Mutating a nanobody against a clostridial DUF4767 protein

The target is a DUF4767 domain-containing protein from Clostridia. Its site is a mostly helical surface that brings together stretches from near both ends of the chain.

Target sequence: MSKYEKKVYGKFSSIVNYLHEAVMSGSASSSYEDGSDYQDGDYQMALRVYERYSWTGANRVSLTLVVAGSHQEYWVTAITSGGSQGMFMKVNTLGESSFLETIVKAIDQL

Starting nanobody (VHH) sequence: DVQLQASGGGSVQAGGSLRLSCVASQNISSFLLIGWYRQVPGSQRERVALILGILILYAGSVEGRFTISRDNAKNSIYLQMNNLKPEDSAVYYCRAISDSDYWGQGTQVTVSS

In silico complex, binder last:
Amino acid sequence: MSKYEKKVYGKFSSIVNYLHEAVMSGSASSSYEDGSDYQDGDYQMALRVYERYSWTGANRVSLTLVVAGSHQEYWVTAITSGGSQGMFMKVNTLGESSFLETIVKAIDQL
Amino acid sequence: DVQLQASGGGSVQAGGSLRLSCVASQNISSFLLIGWYRQVPGSQRERVALILGILILYAGSVEGRFTISRDNAKNSIYLQMNNLKPEDSAVYYCRAISDSDYWGQGTQVTVSS
């Protein structure tokens, strides 16, 4: 399980949409699973949960993104974990690292 | 607001090439995301090729055949499509994310076998 956090600046919806596209693009089979949005005055939070199957096997890697804050100043948290289907699925550390590495590069450009 | 104008679509036989262009009404050098998507009727719009800062990402089905590029001086985004296949037939859309999320009008690409 890996975590990356950074304070970023900009328009909330642009940050969320940009990060969403960074997760969903590329050669891996990524899917958006679920999320939540919250707004109270200037405070905004977006939660997004994604999964990707390892291209080397039937392993699943999950990614949770949170963007939260106010006044064009937001915290971005990205957490990845390897998963097992409870049968013979293997956790693929290369897949987990690749998933996080892509989103970390995208976050760092903000 | 950013306006995006896509062009360069057309009909071509399998194995052929096309080059799509998208002209933005503003300077694109600082955009967070620019790229190409495509859609066939009855399906969801799918990602084709994206530029996210220094990252360039391709859908697996087009990697090695398509090349995205940009010309900041002309506020333009290009998609060079080589070795086209019938399954590449779709309406192609350009997209930009900057202060907001903008989409261009589509350009039709039709690849016949």

None of these binders has been made or assayed; all structures and binding effects are predictions. Residues are numbered sequentially along each chain, with no antibody numbering scheme.

The site includes the target's Ser14, Asn17, Tyr18, Glu21 and Ser25 in one stretch, and Lys105, Ala106, Gln109 and Leu110 in the other. Each mutant is built on and compared with the reference, the best design so far, which at first is the starting nanobody.

1. Does the Leu33→Asn mutant bind the target less well than the reference? Result: Yes, it is predicted to bind far less well. The binder's Leu33, in CDR1, rests against target Glu21. With asparagine, the nanobody cannot be placed reliably, so there are no new contacts to compare. A shorter, polar side chain may be a poor substitute for leucine's nonpolar surface here.

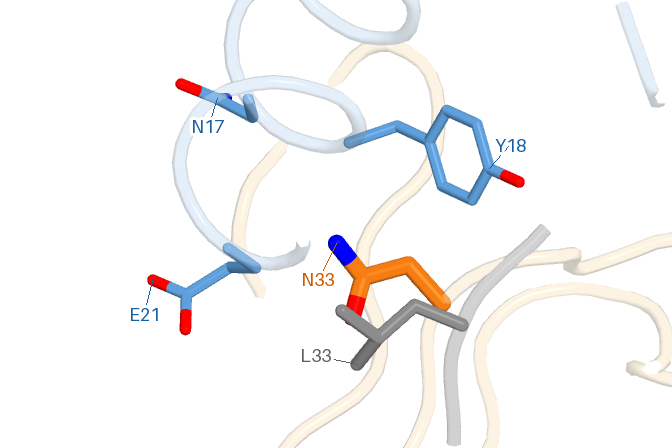
Leu33→Asn, with the old side chain gray, the new one orange, and target Asn17, Tyr18 and Glu21 blue. Dashes in these pictures mark polar contacts in a single prediction; only those that persist from model to model count as bonds in the text.

2. Is the Ser98→Gly mutant a stronger or weaker binder than the reference? Result: Neither; its computed binding is about on par. This CDR3 position makes a backbone hydrogen bond to target Ser14 with either residue, which suggests the side chain is dispensable. The binder's Asp99 loses its own backbone bond to Ser14 at no evident cost. The reference keeps serine.

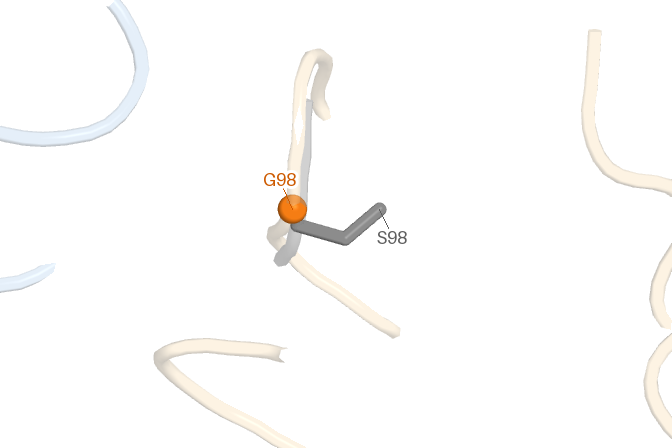
Ser98→Gly, with no target residue near enough to draw.

3. Would the Gly53→Arg mutant outcompete the reference for the target? Result: Yes, it is predicted to. In CDR2, Gly53 only grazes target Gln109, whereas arginine lies against that residue and hydrogen-bonds to its backbone. The long side chain and its hydrogen-donating tip apparently outweigh the loss of a backbone bond between the binder's Leu52 and Gln109. This mutant becomes the reference.

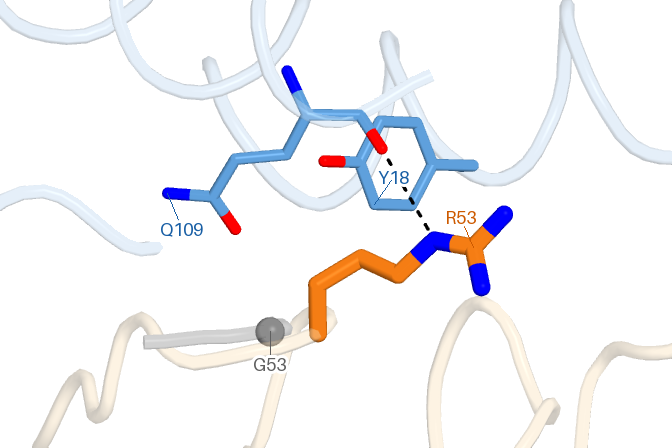
Gly53→Arg beside target Tyr18 and Gln109.

4. What verdict describes the binding consequence of Ile54→Arg? Result: Improvement, as modelled. Ile54, in CDR2, has both packing contact and a backbone hydrogen bond with target Gln109. Arginine keeps only the bond, while the binder's Leu52 regains its backbone bond to Gln109. The benefit may come from a better-seated loop, or from a side chain more at ease in water. Arg54 joins Arg53 in the reference.

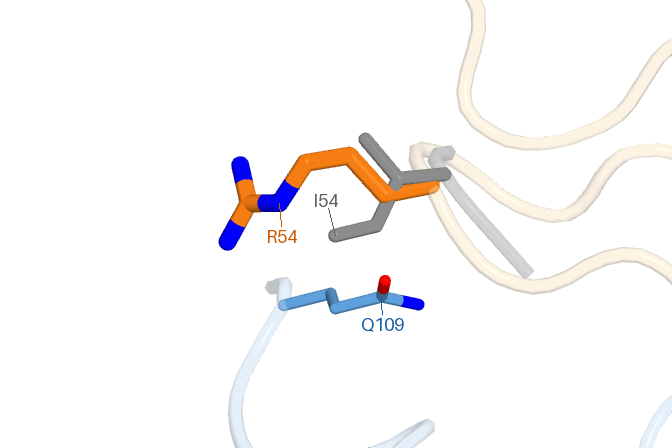
Ile54→Arg beside target Gln109.

5. Does the Tyr58→Gln mutant bind less well than the reference? Result: No, it is expected to bind about as well. The binder's Tyr58, in CDR2, has no consistent contact with the target, and glutamine merely brushes target Ser25. There seems to be little at stake for either side chain, and tyrosine stays.

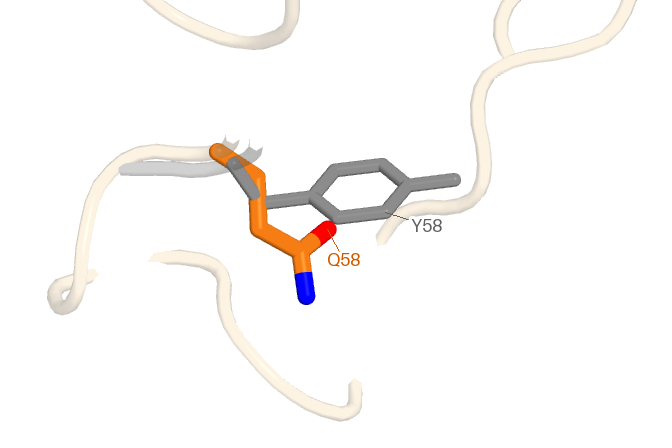
Tyr58→Gln, with no target residue within drawing range.

6. Is the Leu32→Gln mutant a stronger or weaker binder than the reference? Result: Much weaker, by prediction. The binder's Leu32, in CDR1, nestles among target Ser14, Tyr18 and Leu110, bridging both stretches of the site. Glutamine holds on to Tyr18 alone. Its polar amide is probably ill suited to a patch lined by an aromatic ring and a leucine, and the mutation is dropped.

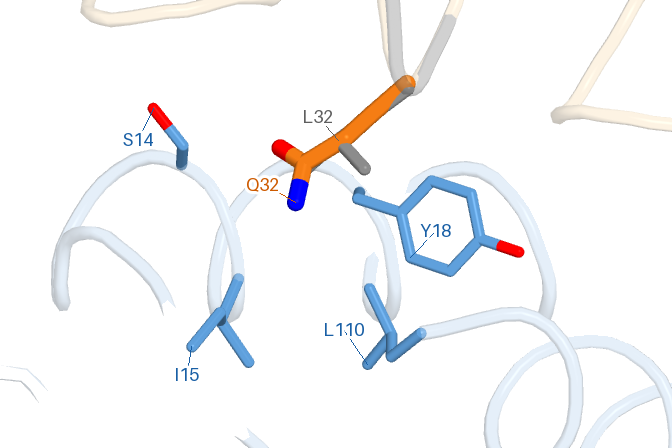
Leu32→Gln among target Ser14, Ile15, Tyr18 and Leu110.

7. Would the Leu55→Val mutant outcompete the reference? Result: No, it would be expected to lose. In the reference, Leu55 of CDR2 makes a backbone hydrogen bond to target Gln109. Valine scarcely reaches that residue, and the binder's Leu52 loses its backbone bond to Gln109 too. Because valine branches right beside the main chain, it may nudge the loop out of position. Leucine stays.

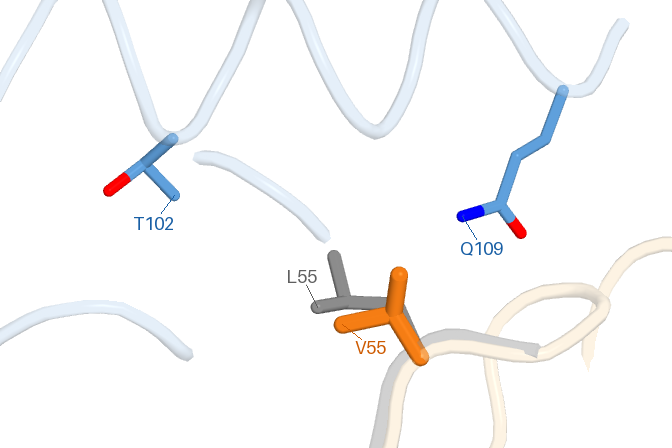
Leu55→Val with target Thr102 and Gln109.

8. What does Arg53→Thr do to binding? Result: Decline, and the computed drop is large. Threonine still leans on target Gln109 but lacks arginine's hydrogen bond to its backbone, and the backbone bond from the binder's Leu52 to Gln109 also goes. Since glycine and threonine both trail arginine, this position seems to reward a hydrogen-bond donor with a long reach. Arg53 remains.

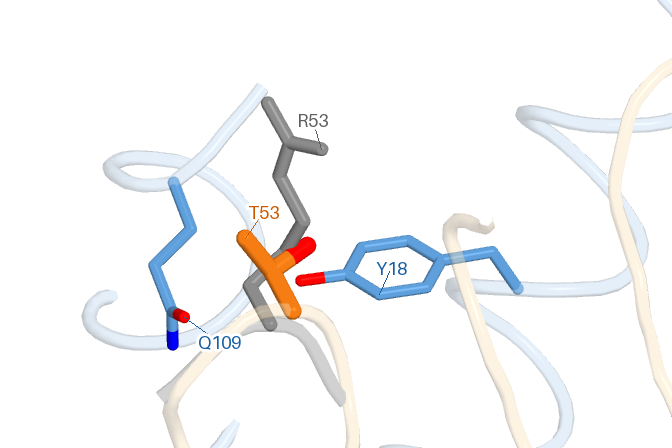
Arg53→Thr beside target Tyr18 and Gln109.

9. Does the Leu55→Phe mutant bind less well than the reference? Result: Yes, far less well in the prediction. Phenylalanine presses against target Lys105 and Gln109, and the binder's Arg53 gains contact with target Tyr18. Yet binder positions 55 and 52 both lose their backbone hydrogen bonds to Gln109, as they do with valine. The added packing apparently cannot make up for those bonds, and Leu55 is retained.

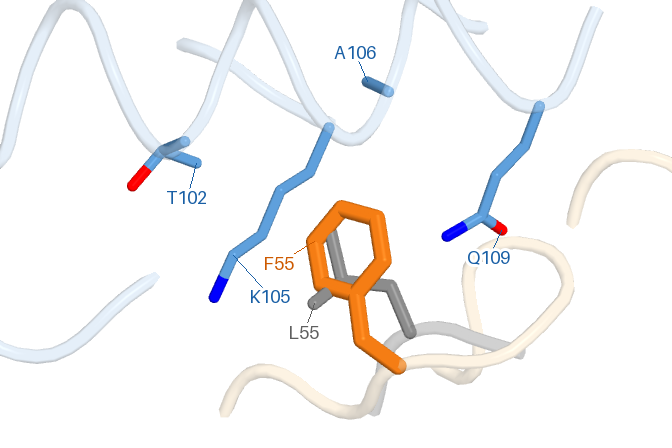
Leu55→Phe with target Thr102, Lys105, Ala106 and Gln109.

10. Is the Leu32→Lys mutant a stronger or weaker binder than the reference? Result: Far weaker, as modelled. Lysine touches target Ser14, Tyr18 and Leu110 just as leucine does, and the binder's Arg53 adds contact with Tyr18, so the contacts alone do not explain the loss. A likely cost is drawing a charged group out of water into a largely nonpolar patch. The reference is unchanged.

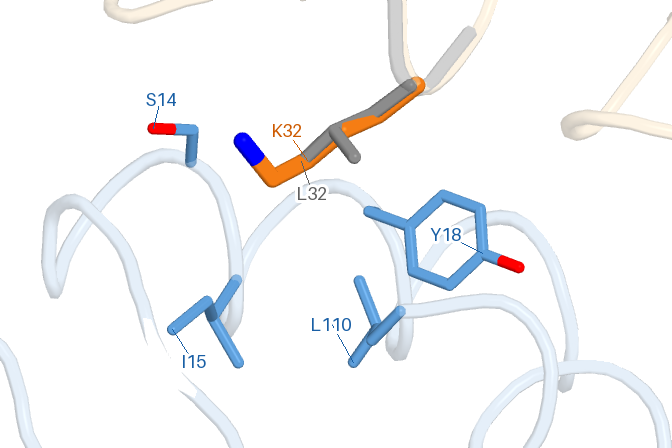
Leu32→Lys among target Ser14, Ile15, Tyr18 and Leu110.

11. Would the Asp101→Asn mutant outcompete the reference? Result: No, it is predicted to lose. Asp101 of CDR3 hydrogen-bonds to target Asn17 in the starting design but only skims it in the current reference, as does asparagine. The contacts leave this outcome unexplained. The negative charge might help organize the binder's own loop, and aspartate is kept.

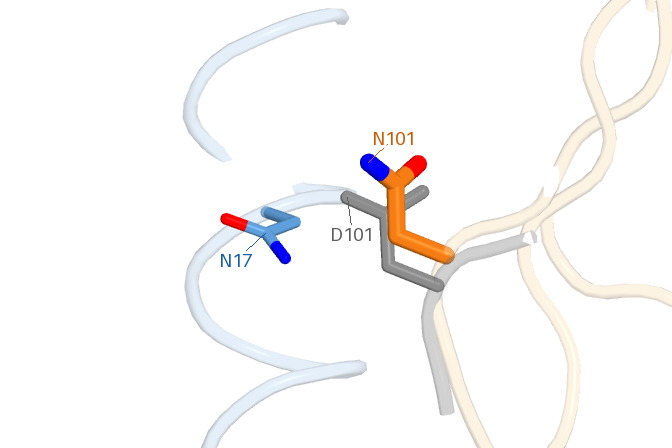
Asp101→Asn beside target Asn17.

12. What verdict sums up the effect of Arg95→Lys on binding? Result: None, or nearly none, is predicted. Arg95 of CDR3 lies against target Glu21 and forms a salt bridge with it. Lysine gives up the packing but preserves the bridge, while the binder's Asp101 settles against target Asn17. Positive charge appears to matter more here than exact shape. The reference keeps arginine.

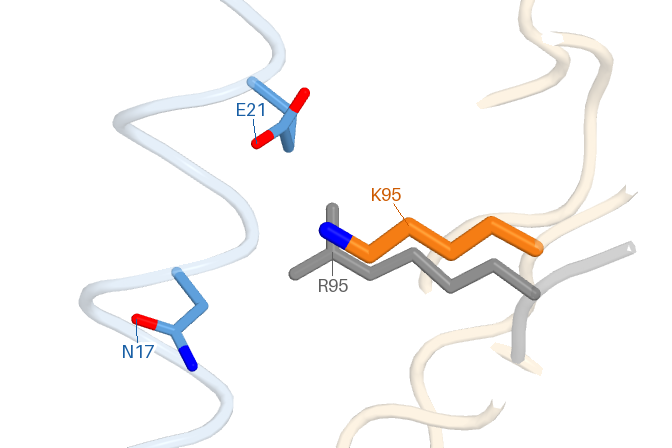
Arg95→Lys with target Asn17 and Glu21.

13. Does the Leu32→Asn mutant bind less well than the reference? Result: Yes, its modelled binding is far poorer. Like glutamine, asparagine keeps contact with target Tyr18 and loses Ser14 and Leu110. It is close to leucine in size, so polarity is the likelier problem, a reading that also fits glutamine and lysine. Leu32 stays.

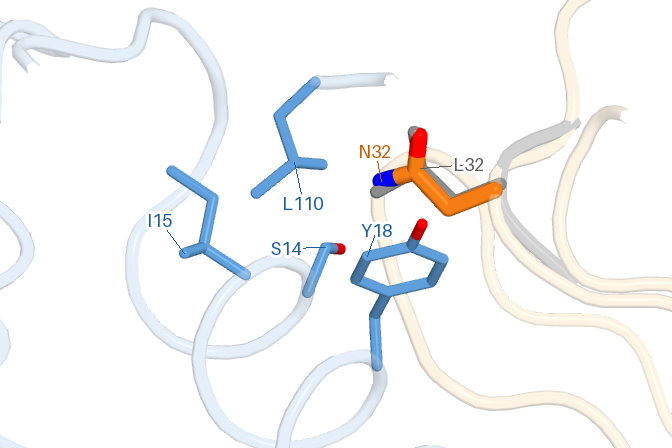
Leu32→Asn among target Ser14, Ile15, Tyr18 and Leu110.

14. Is the Leu57→Lys mutant a stronger or weaker binder than the reference? Result: Stronger, according to the prediction. Either residue at this CDR2 position rests on target Ser25, but with lysine the binder's Leu52 also gains contact with target Glu21. No new salt bridge appears. Lysine's hydrocarbon stem may preserve the packing while its charged tip stays in water. Lys57 is carried into the reference.

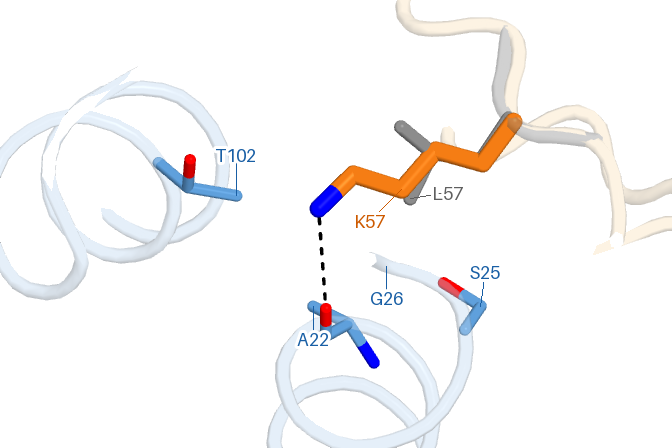
Leu57→Lys with target Ala22, Ser25, Gly26 and Thr102.

15. Would the Ser98→His mutant outcompete the reference? Result: Plausibly not; in the prediction they look evenly matched. Histidine keeps the backbone hydrogen bond to target Ser14, as glycine does. That such different residues fare alike suggests this binder position works through its main chain. Serine stays.

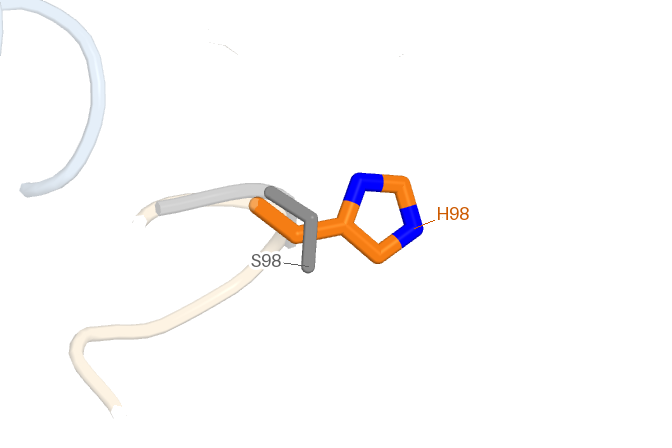
Ser98→His, with no target residue close enough to show.

16. Which verdict captures the binding consequence of Leu50→Phe? Result: Decline, predicted to be steep. Leu50 of CDR2 makes only glancing contact with target Glu21 and Ser25, while phenylalanine sits against Ser25. That closer contact does not account for the loss. The rigid ring may crowd the interface or disturb neighbouring binder side chains, and the mutation is not kept.

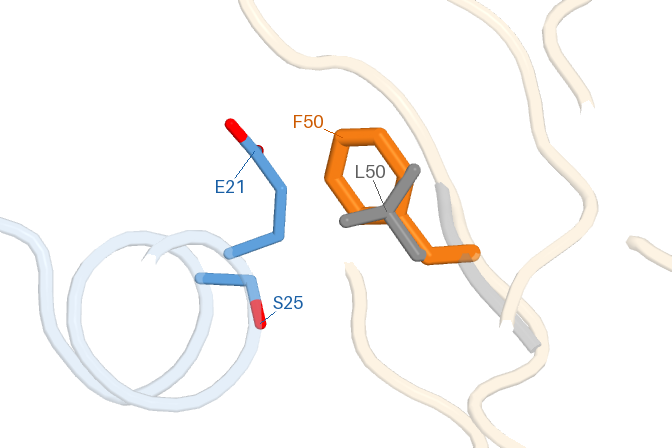
Leu50→Phe beside target Glu21 and Ser25.

17. Does the Leu50→Arg mutant bind less well than the reference? Result: Yes, it is computed to bind far less well. Leucine lies near target Glu21, so a positive charge might seem attractive, but this mutant yields no trustworthy bound arrangement from which to read contacts. Together with phenylalanine, it suggests that binder position 50 has little room for anything larger. Leu50 remains.

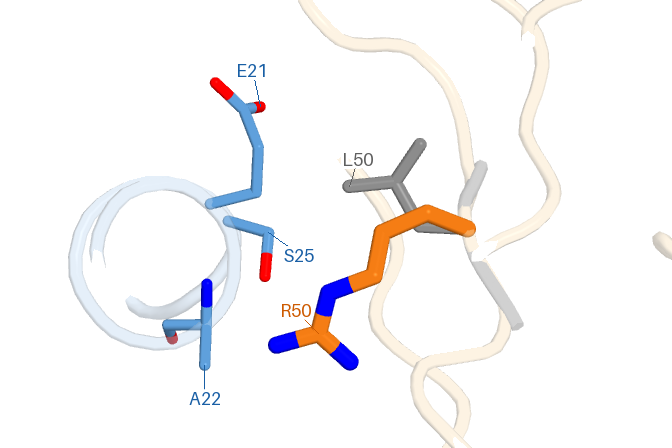
Leu50→Arg laid onto the earlier design's pose, with target Glu21, Ala22 and Ser25.

The best design overall is mutant 14, which carries Gly53→Arg, Ile54→Arg and Leu57→Lys, all in CDR2. It is predicted to bind far better than the starting nanobody, and its interface is modelled with confidence.

Final sequence: DVQLQASGGGSVQAGGSLRLSCVASQNISSFLLIGWYRQVPGSQRERVALILRRLIKYAGSVEGRFTISRDNAKNSIYLQMNNLKPEDSAVYYCRAISDSDYWGQGTQVTVSS

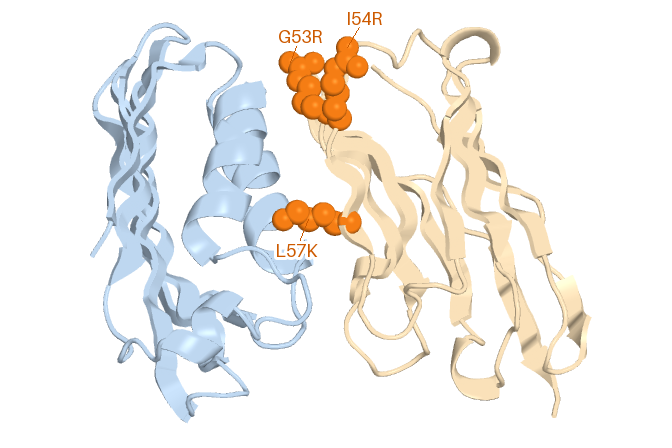
The final complex, with the target pale blue, the binder pale orange, and the side chains that differ from the start as orange spheres.

What, then, does this target want from a binder? Against its Ser14, Tyr18 and Leu110, the predictions favor a nonpolar leucine at binder position 32. Around target Glu21 they favor Leu33 for packing and accept either arginine or lysine at 95 for a salt bridge. The binder's framework adds a hydrogen bond from Tyr37 and a salt bridge from Arg47 to that same glutamate, and its Ile97 covers target Ser14 and Asn17, though no mutant probes these residues.

At target Gln109, the predictions favor a CDR2 loop that keeps its backbone hydrogen bonds, with arginine at 53 and 54 and leucine at 55. In the final model, the binder's Leu55 lies against target Lys105, Ala106 and Gln109, and its Leu52 against Tyr18, Glu21 and Ala22. Lysine is preferred to leucine at binder position 57, beside target Ser25, while positions 58 and 98 tolerate the replacements tried.

The predictions argue against polar or charged residues at binder position 32, asparagine at 33, a short side chain at 53, valine or phenylalanine at 55, extra bulk at 50, and trading Asp101 for asparagine. Although every retained mutation adds a positive charge, none forms a salt bridge with the target, and the same charge at 32 or 50 sharply weakens predicted binding. Positive residues are favored at 53, 54 and 57, with the leucines at 32, 33, 50 and 55 left in place.